Interviewer: The target is an alpha/beta fold hydrolase from Actinomycetes, possibly a single domain of it: MSQRWVTASDGVRLAVYEHGEPAAPTVVCVHGFPDDHGVWDGVVRRLADRFHVVTYDVRGSGASGVPRRNQDYRLPQLAADLTAVADAVSPDAPVHVLAHDWGSVQSWHTVTVPATAHRFASLTSISGPDLDHTGRWFRAQLRPSPRKLRHFTRQSLASGYVGFFHLPGIAELACRAGLLDAVTKAAQRLETGEPPAGYGPGLAARNRAGLKLYRANVLPRTLRPRTRHAALPAQVLAPRRDMFVLVPWQTEITDWAPDTEIHIVDGGHWLPAFRPDLVAEFTARLIDRIDRTPGVTTPERTAARTTAARKAGQE

The starting minibinder is: MDEIIKELDLDPSKVKISEKDGYIYITVPKDDFPSGFSSVSKDSVKDITISYNPEKKEYTIKYKPER

The two are predicted to dock like this:
């Protein structure tokens, strides 16, 4: 394992951690709220023998810089961060993205940016919806159908905590008083029946500005949905017992992400921590499928890998 | 099997069912597949894969029954 710094487009320093052989296919793991890169430790141990596995602390978390303003946490900036990490760790080949929670939210946005979409070969999304299409999804549930109305109601109730996170001062104080630790531990126990996962110090210390993710993005993206297109190979690992991102919201995406497999699996919201073997297996399986089926990958991604191999061999 | 068809609100006359290597495959045309993936919450089926074939405009639901 090695650590390096990647400077984002706005000067924020991102702490990046690399595992395995740099010449192997690259997997970039993107954590969510209220985690840091440590949520991936079990998955990293299982992938690093075959892949160049990269984790980083999203801005405002872990060892990375903590910009002060809500606007410093908007999705376009988070997408630029992920792209800068990909360019630093895999300059000559596209990366595979493995994402969880807010890591999935920003990764769906990232892979739909036309200018840089070629930098990404696949996406594995866990417990994280796309915010650009969310308003459209919620409106589609408001139909005279008991099933759709149930989906709307259940997801709206599960998302109620987001409203609380918008209360300035109050939400910060509650999180400093231990609310994040208490809620996370309780949810993990309720979802899995197992002791809470421990992968670092208290969550407030690891995620100093995570509330800004919600404040900068949720309302604007939900109220003004837009059509974005994700053409890359993707998969969703939707934990059946997720208390926060229910299955319909994260899985009903094929209209804008048509090359996506949906896997509804047994587990809770923190699948990377509790089922790292399953997460690693599905991640590797998607990458292997892409390598076996060149016709579904872009020629540019394949040519870039070939060019990098020749260049490295000449040095 | 009948439980998955009911949970997804599928028309039994519009689906094709097959079995291979212990997995059940339910294939349904896109226009006959309601948007209710969340209905798949039965304890009798723990892991489900849903894929889409854009050439045939069909969804395939793959699972392994626990019985």
């Amino acid at each position: 394992m090695s650590q390096r710094w990647v400077t984002a487009s706005d000067g924020v320093r991102l702490a990046v951690y690399e595992h395995g052989e740099p010449a192997a296919p690259t997997v970039v793991c993107v954590h969510g709220f209220p985690d840091d890169h440590g949520v991936w430790d079990g998955v990293v141990r299982r992938l690093a023998d075959r892949f160049h596995v990269v984790t980083y602390d999203v801005r405002g978390s872990g060892a990375s810089g903590v910009p002060r303003r809500n606007q410093d946490y908007r999705l376009p900036q988070l997408a630029a961060d992920l792209t800068a990490v990909a360019d630093a760790v895999s300059p000559d080949a596209p990366v595979h993205v493995l994402a969880h929670d807010w890591g999935s939210v920003q990764s769906w946005h990232t892979v739909t940016v036309p200018a840089t979409a070629h930098r990404f070969a696949s996406l594995t999304s866990i417990s994280g919806p796309d915010l650009d299409h969310t308003g459209r999804w919620f409106r589609a549930q408001l139909r005279p159908s008991p099933r759709k109305l149930r989906h709307f109601t259940r997801q709206s109730l599960a998302s109620g905590y987001v409203g609380f996170f918008h209360l300035p001062g109050i939400a910060e104080l509650a999180c400093r008083a231990g609310l994040l630790d208490a809620v996370t531990k309780a949810a993990q126990r309720l979802e899995t029946g197992e002791p809470p996962a421990g992968y670092g110090p208290g969550l407030a210390a690891r995620n100093r500005a995570g509330l800004k993710l919600y404040r900068a993005n949720v309302l604007p993206r939900t109220l003004r949905p837009r059509t974005r297109h994700a053409a890359l190979p993707a998969q969703v690992l939707a934990p059946r017992r997720d208390m926060f991102v229910l299955v319909p919201w994260q899985t009903e995406i094929t209209d804008w992400a048509p090359d996506t497999e949906i896997h509804i699996v047994d587990g809770g919201h923190w699948l990377p921590a509790f089922r790292p073997d399953l997460v690693a297996e599905f991640t590797a399986r998607l990458i292997d499928r892409i390598d076996r089926t060149p016709g579904v990958t872009t020629p540019e991604r394949t040519a870039a890998r070939t060019t990098a191999a020749r260049k490295a061999g000449q040095e | 099997m009948d439980e998955i068809i009911k949970e997804l609100d599928l028309d039994p006359s519009k689906v094709k069912i097959s079995e291979k290597d212990g997995y059940i495959y339910i294939t349904v045309p896109k226009d006959d597949f309601p948007s209710g993936f969340s209905s798949v919450s039965k304890d009798s089926v723990k892991d489900i894969t849903i894929s889409y074939n854009p050439e045939k405009k069909e969804y395939t639901i793959k699972y392994k029954p626990e019985r």

Designer: Every structure and binding outcome here is predicted by computation, not measured.

Interviewer: The first mutant carries S35→P, F37→Y and K42→P. Binder S35 hydrogen-bonds to target K148, F37 rests against target T251 and E252, and K42 grazes target R240. Would this hurt the binder's grip?

Designer: No, predicted binding holds about steady, so the parent sequence stays. The binder shifts: Y37 lies against target R147, neither proline keeps a lasting contact, and binder S38 leaves target H151 and P248. This helix seems to have comparable ways of sitting.

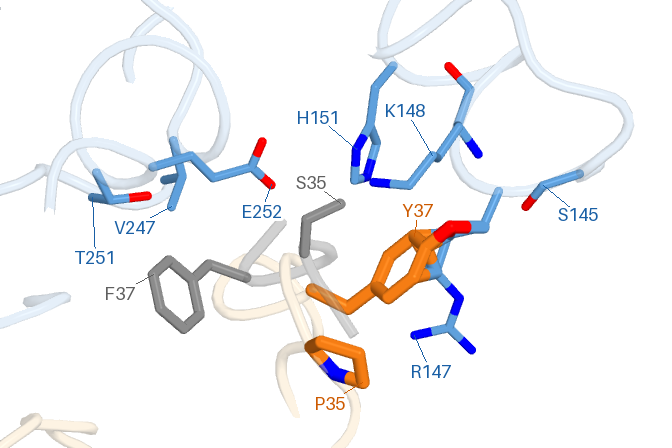
Binder edits F37→Y and S35→P near target R147, K148, T251 and E252, with old side chains gray, new ones orange and target residues blue. In every panel, a dashed line is a polar contact in that particular model; the text counts only contacts that most of the models share.

Interviewer: Binder S39 hydrogen-bonds to target R147. If S39→N were made, would binding suffer?

Designer: No, it is expected to hold steady, and the edit is not kept. N39 finds no stable partner, and binder S38 again loses its contacts, suggesting these serines contribute little.

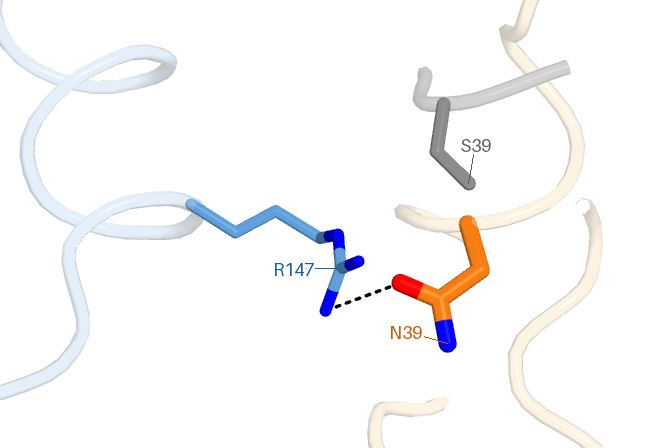
Binder edit S39→N beside target R147.

Interviewer: Next come K46→R, I50→Y and Y59→Q. Binder K46's backbone hydrogen-bonds to target R240, I50 pairs backbones with target I262, and Y59 leans on and hydrogen-bonds to target T254. Better, worse or tie?

Designer: Worse, by prediction, so they are dropped. The binder cannot be placed reliably. Tyrosine may crowd the paired strands, or glutamine may miss the ring's packing, but no single edit can be blamed.

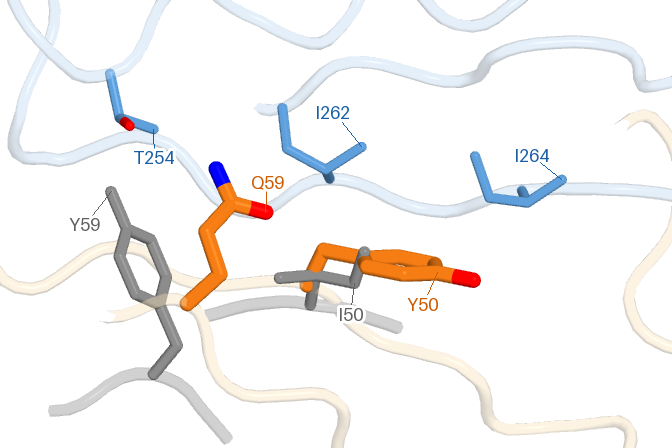
Binder edits I50→Y and Y59→Q with target T254, I262 and I264.

Interviewer: Suppose someone swaps in D9→L and I50→H. Binder D9, in a loop, brushes target R147, and I50 makes that strand pairing. Is that an upgrade?

Designer: No, a large predicted downgrade, again without a dependable pose, and the parent sequence stands. Histidine may fit poorly where a greasy, strand-favoring isoleucine sits, though leucine also removes a negative charge near the arginine.

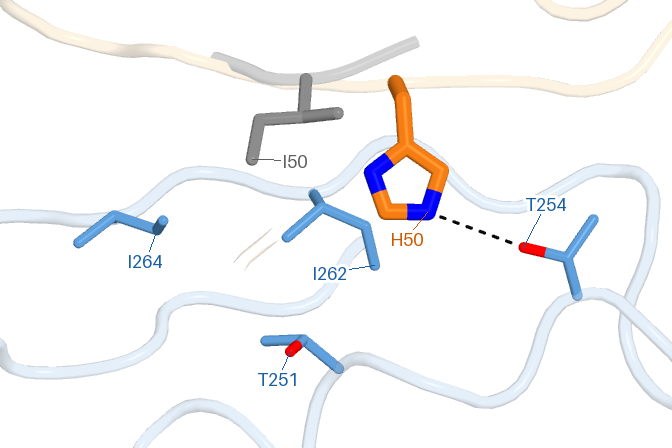
Binder edit I50→H among target T251, T254, I262 and I264.

Interviewer: Binder L8 has no regular target contact, and Y52 just reaches target P258. Does L8→Y with Y52→V reduce binding?

Designer: No, modelled binding holds, and neither is adopted. Y8 skims target R147 and I264, and V52 skims target T254, P258 and T260. Binder F37 gains target I262, while the binder's S38 and K46 lose target P248 and R240, respectively. These small changes may cancel.

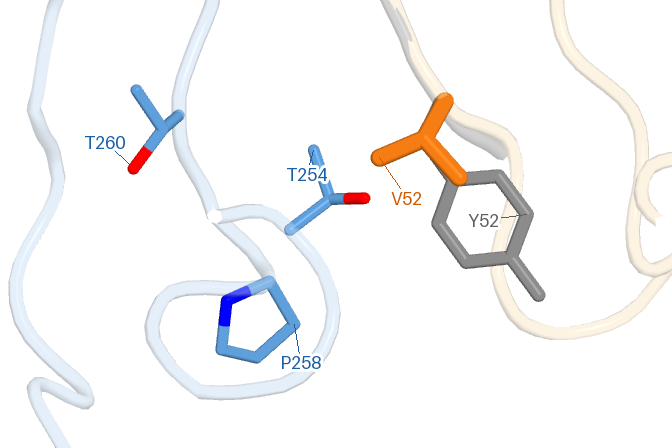
Binder edit Y52→V near target T254, P258 and T260.

Interviewer: Now I48→S, T49→E and S51→D, all on one binder strand. I48 pairs backbones with target I264, T49 sits against and hydrogen-bonds to target H263, and S51 grazes target E261. Would this mutant hurt the grip?

Designer: Yes, predicted binding weakens sharply, with no trustworthy pose, so it is discarded. Two strand-favoring, beta-branched residues disappear, and acids arrive near the target's acidic E261. Either could undermine the pairing.

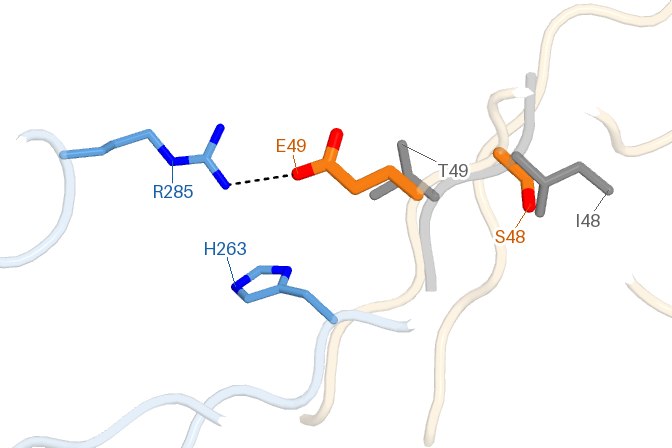
Binder edits T49→E and I48→S with target H263 and R285, the parent binder overlaid on the mutant's pose.

Interviewer: Binder D9 brushes target R147, D47 hydrogen-bonds to the backbone of target D266, and K56 has no steady partner. With D9→E, D47→Q and K56→T, would binding suffer?

Designer: No, it is predicted to improve, and this becomes the parent sequence. E9 lies along target R147 and forms a salt bridge, Q47 meets target F282, and T56 stays free, while binder S38 loses target H151. Glutamate's longer reach and the removal of an acid near target D266 could both help, but the credit can't be divided.

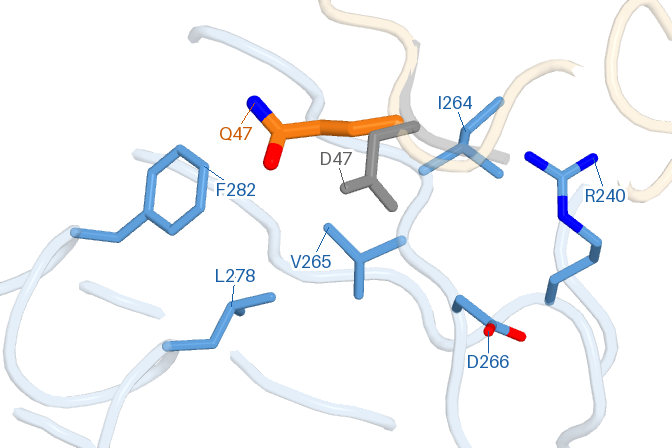
Binder edit D47→Q near target R240, V265, D266 and F282.

Interviewer: Take P34→E and S38→A. Binder P34 makes no lasting contact, and S38 now only skims target R147, H151, V247 and P248. Better, worse or tie?

Designer: Better in the predictions, and both carry forward. E34 settles against target K148, while A38 lightly touches target H151, V247 and P248. An acid plausibly suits the lysine, and alanine the partly nonpolar patch, though neither edit is seen alone.

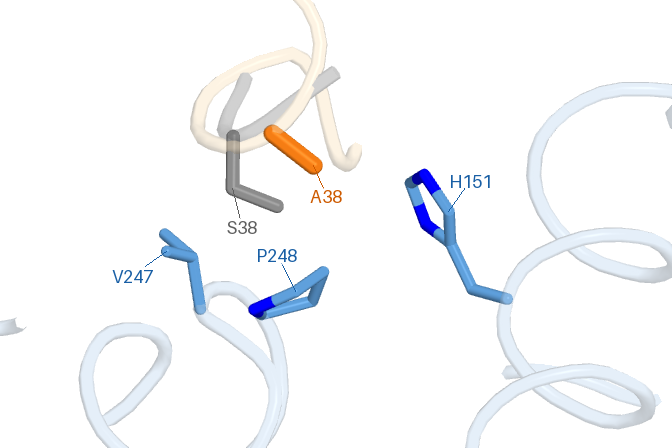
Binder edit S38→A with target H151, V247 and P248.

Interviewer: Binder S35 now hydrogen-bonds to target Q141 and rests on target R147. Suppose S35→P goes in alone. An upgrade?

Designer: Yes, a large predicted upgrade, giving a new parent sequence. The binder repositions, and P35 nestles against target T251, E252 and I262. Binder F37 gains target R147, and E34 moves its packing from target K148 to E252, despite the like charge. Proline probably offers a nonpolar surface and steadies the helix's start. The same edit is in the first mutant, which ties, so its benefit appears to depend on the surrounding sequence.

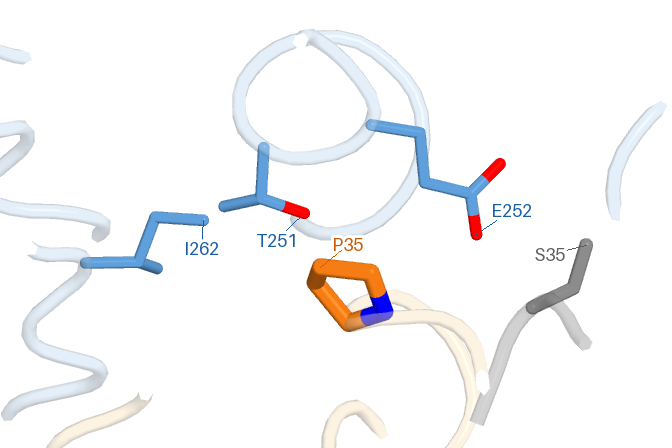
Binder edit S35→P with target T251, E252 and I262, the parent binder overlaid on the mutant's pose.

Interviewer: Binder K30 forms a salt bridge with target D255, and S51 grazes target E261. Does K30→R with S51→K reduce binding?

Designer: No, computed binding holds, and the parent sequence stays. R30 keeps the bridge and reaches target T254, while K51 bridges to target E261. Binder Y52 gains target P258, but P35 loses target I262, which may offset the gains.

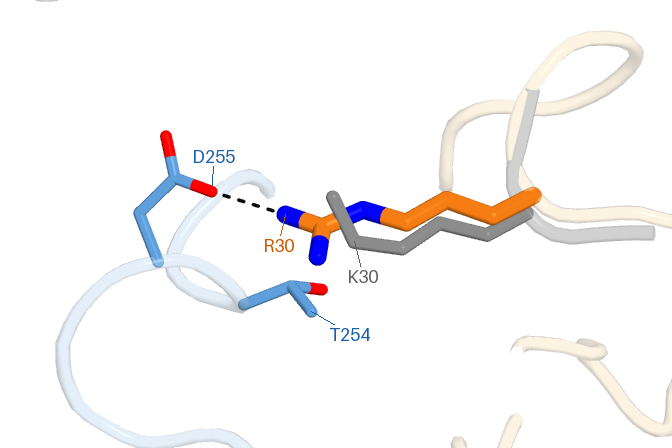
Binder edit K30→R beside target T254 and D255.

Interviewer: Binder G36 hydrogen-bonds through its backbone to target E252, and S51 still grazes target E261. Would G36→D with S51→K hurt the grip?

Designer: Yes, predicted binding weakens greatly, so neither is kept. K51 bridges to target E261 but nears the target's positive R289. The pose moves, with D36 bridging to target R147 and hydrogen-bonding to target H151, and binder E34 trading its bridge from target K148 to R147. Aspartate probably cannot sit where glycine does, close to an acid, and displaces the helix.

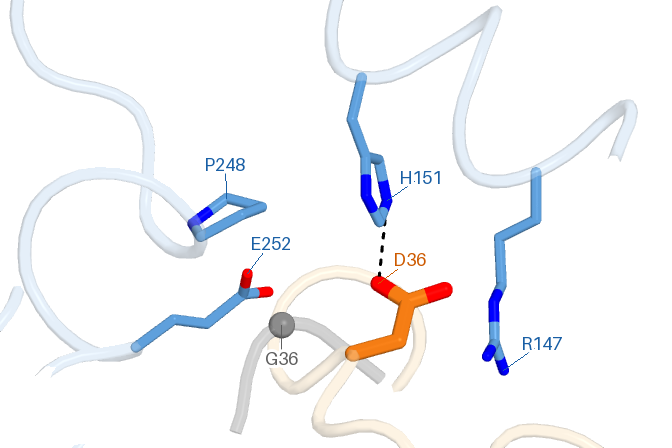
Binder edit G36→D with target R147, H151, P248 and E252.

Interviewer: What if G36→D comes with I48→M instead, where binder I48 pairs with target I264? Would binding suffer?

Designer: Yes, it is expected to suffer badly, and this mutant is dropped too. M48 keeps the backbone pairing, but the binder shifts again. D36 bridges to target R150 and hydrogen-bonds to target H151, while binder P35 loses target T251. The shared aspartate is the likely cause, despite its new salt bridge.

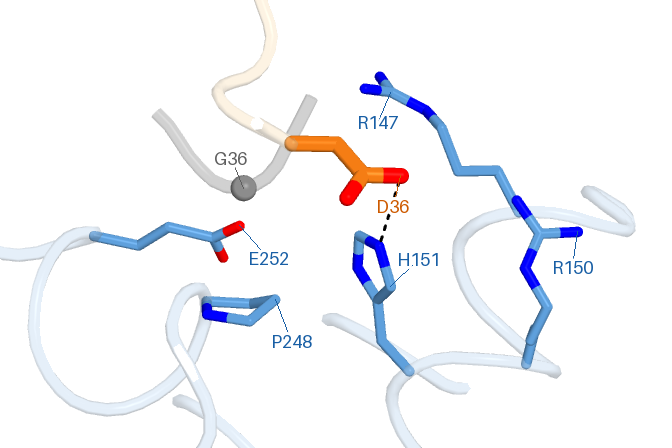
Binder edit G36→D with target R147, R150, H151 and E252.

Interviewer: Binder E9 and F37 both lie against target R147, E9 with a salt bridge. Tag E9→D with F37→Y: better, worse or tie?

Designer: A predicted tie, leaving the parent sequence unchanged. D9 keeps the bridge, and both new residues keep the packing. In this pose the arginine seems to accept either acid and either ring.

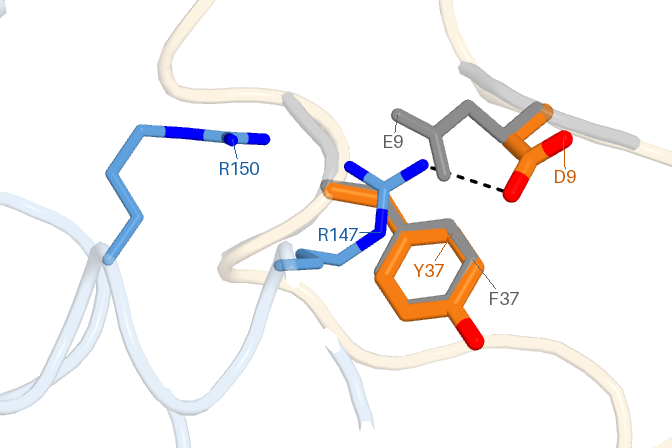
Binder edits E9→D and F37→Y near target R147 and R150.

Interviewer: Suppose S51→K goes in alone, replacing the binder serine that grazes target E261. Is that an upgrade?

Designer: No, more of a wash in the predictions, so it is left out. K51 lies against target E261 and forms a salt bridge, perhaps too exposed to water to add much. That points further to G36→D as the problem when the two are combined.

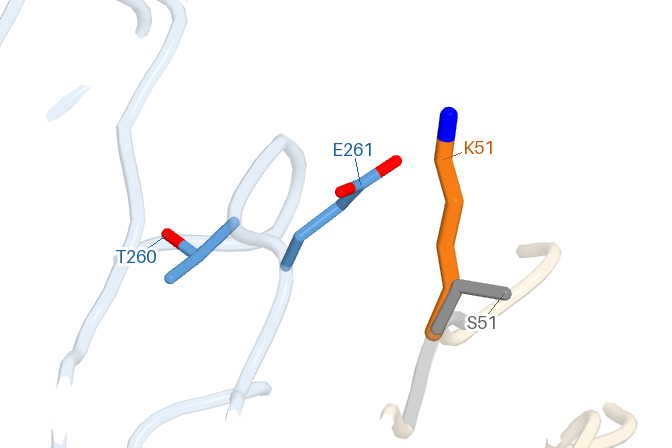
Binder edit S51→K beside target T260 and E261.

Interviewer: Binder E34 bridges to target K148 and presses on target E252. T49 rests on target E261 and H263, hydrogen-bonding to the histidine. Does E34→D with T49→I reduce binding?

Designer: Yes, modelled binding falls steeply, and both are rejected. D34 keeps the same partners, while I49 keeps the packing but loses the hydrogen bond. The binder's S39 and V45 lose target P248 and R240, respectively, although Y52 gains target P258. The missing threonine hydroxyl is a plausible cause, but the shorter acid may contribute.

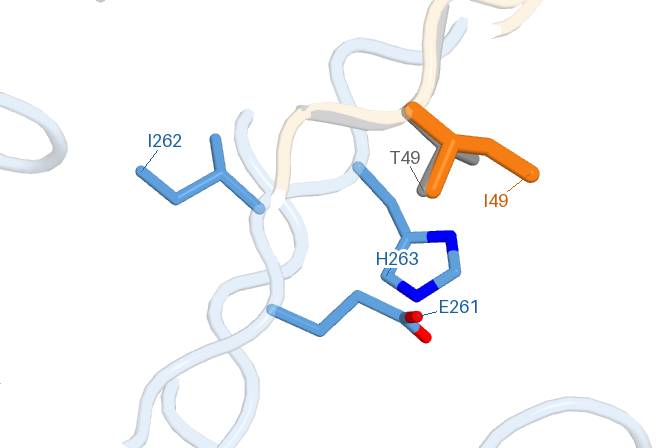
Binder edit T49→I with target E261, I262 and H263.

Interviewer: Which design comes out best overall?

Designer: The one carrying D9→E, P34→E, S35→P, S38→A, D47→Q and K56→T. It has a confidently modelled interface and is predicted to bind far better than the start: MDEIIKELELDPSKVKISEKDGYIYITVPKDDFEPGFASVSKDSVKQITISYNPETKEYTIKYKPER

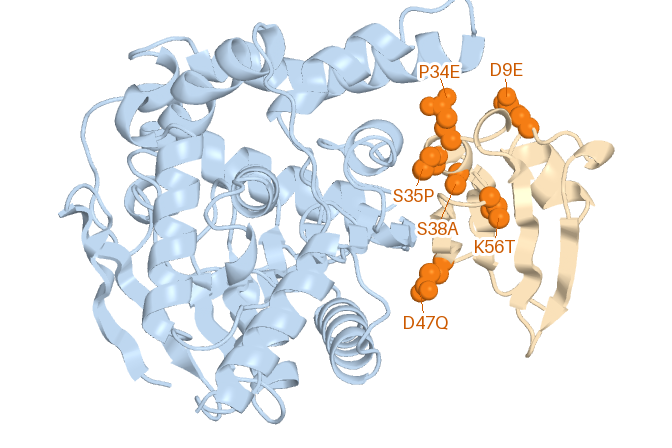
The whole final complex, target pale blue and binder pale orange, with side chains that differ from the start as orange spheres.

Interviewer: What does this target want from a binder?

Designer: The predictions favor a binder strand whose I48 and I50 pair backbones with target I264 and I262, with T49 offering a hydroxyl to target H263. Around it, neutral Q47 covers target V265 and F282, Y52 and Y59 meet target T254, and V45's backbone holds target R240.

On the binder's helix, they favor proline at 35, the one gain traced to a single edit, then glycine at 36 and an aromatic ring at 37. Binder acids at 9 and 34 complement target R147 and K148, and a base at 30 complements target D255.

They disfavor aspartate at binder position 36. Less certainly, since those edits come in groups, they disfavor polar rings at 50, serine at 48 and replacing T49. An extra salt bridge alone need not improve predicted binding, particularly if the helix moves to make it.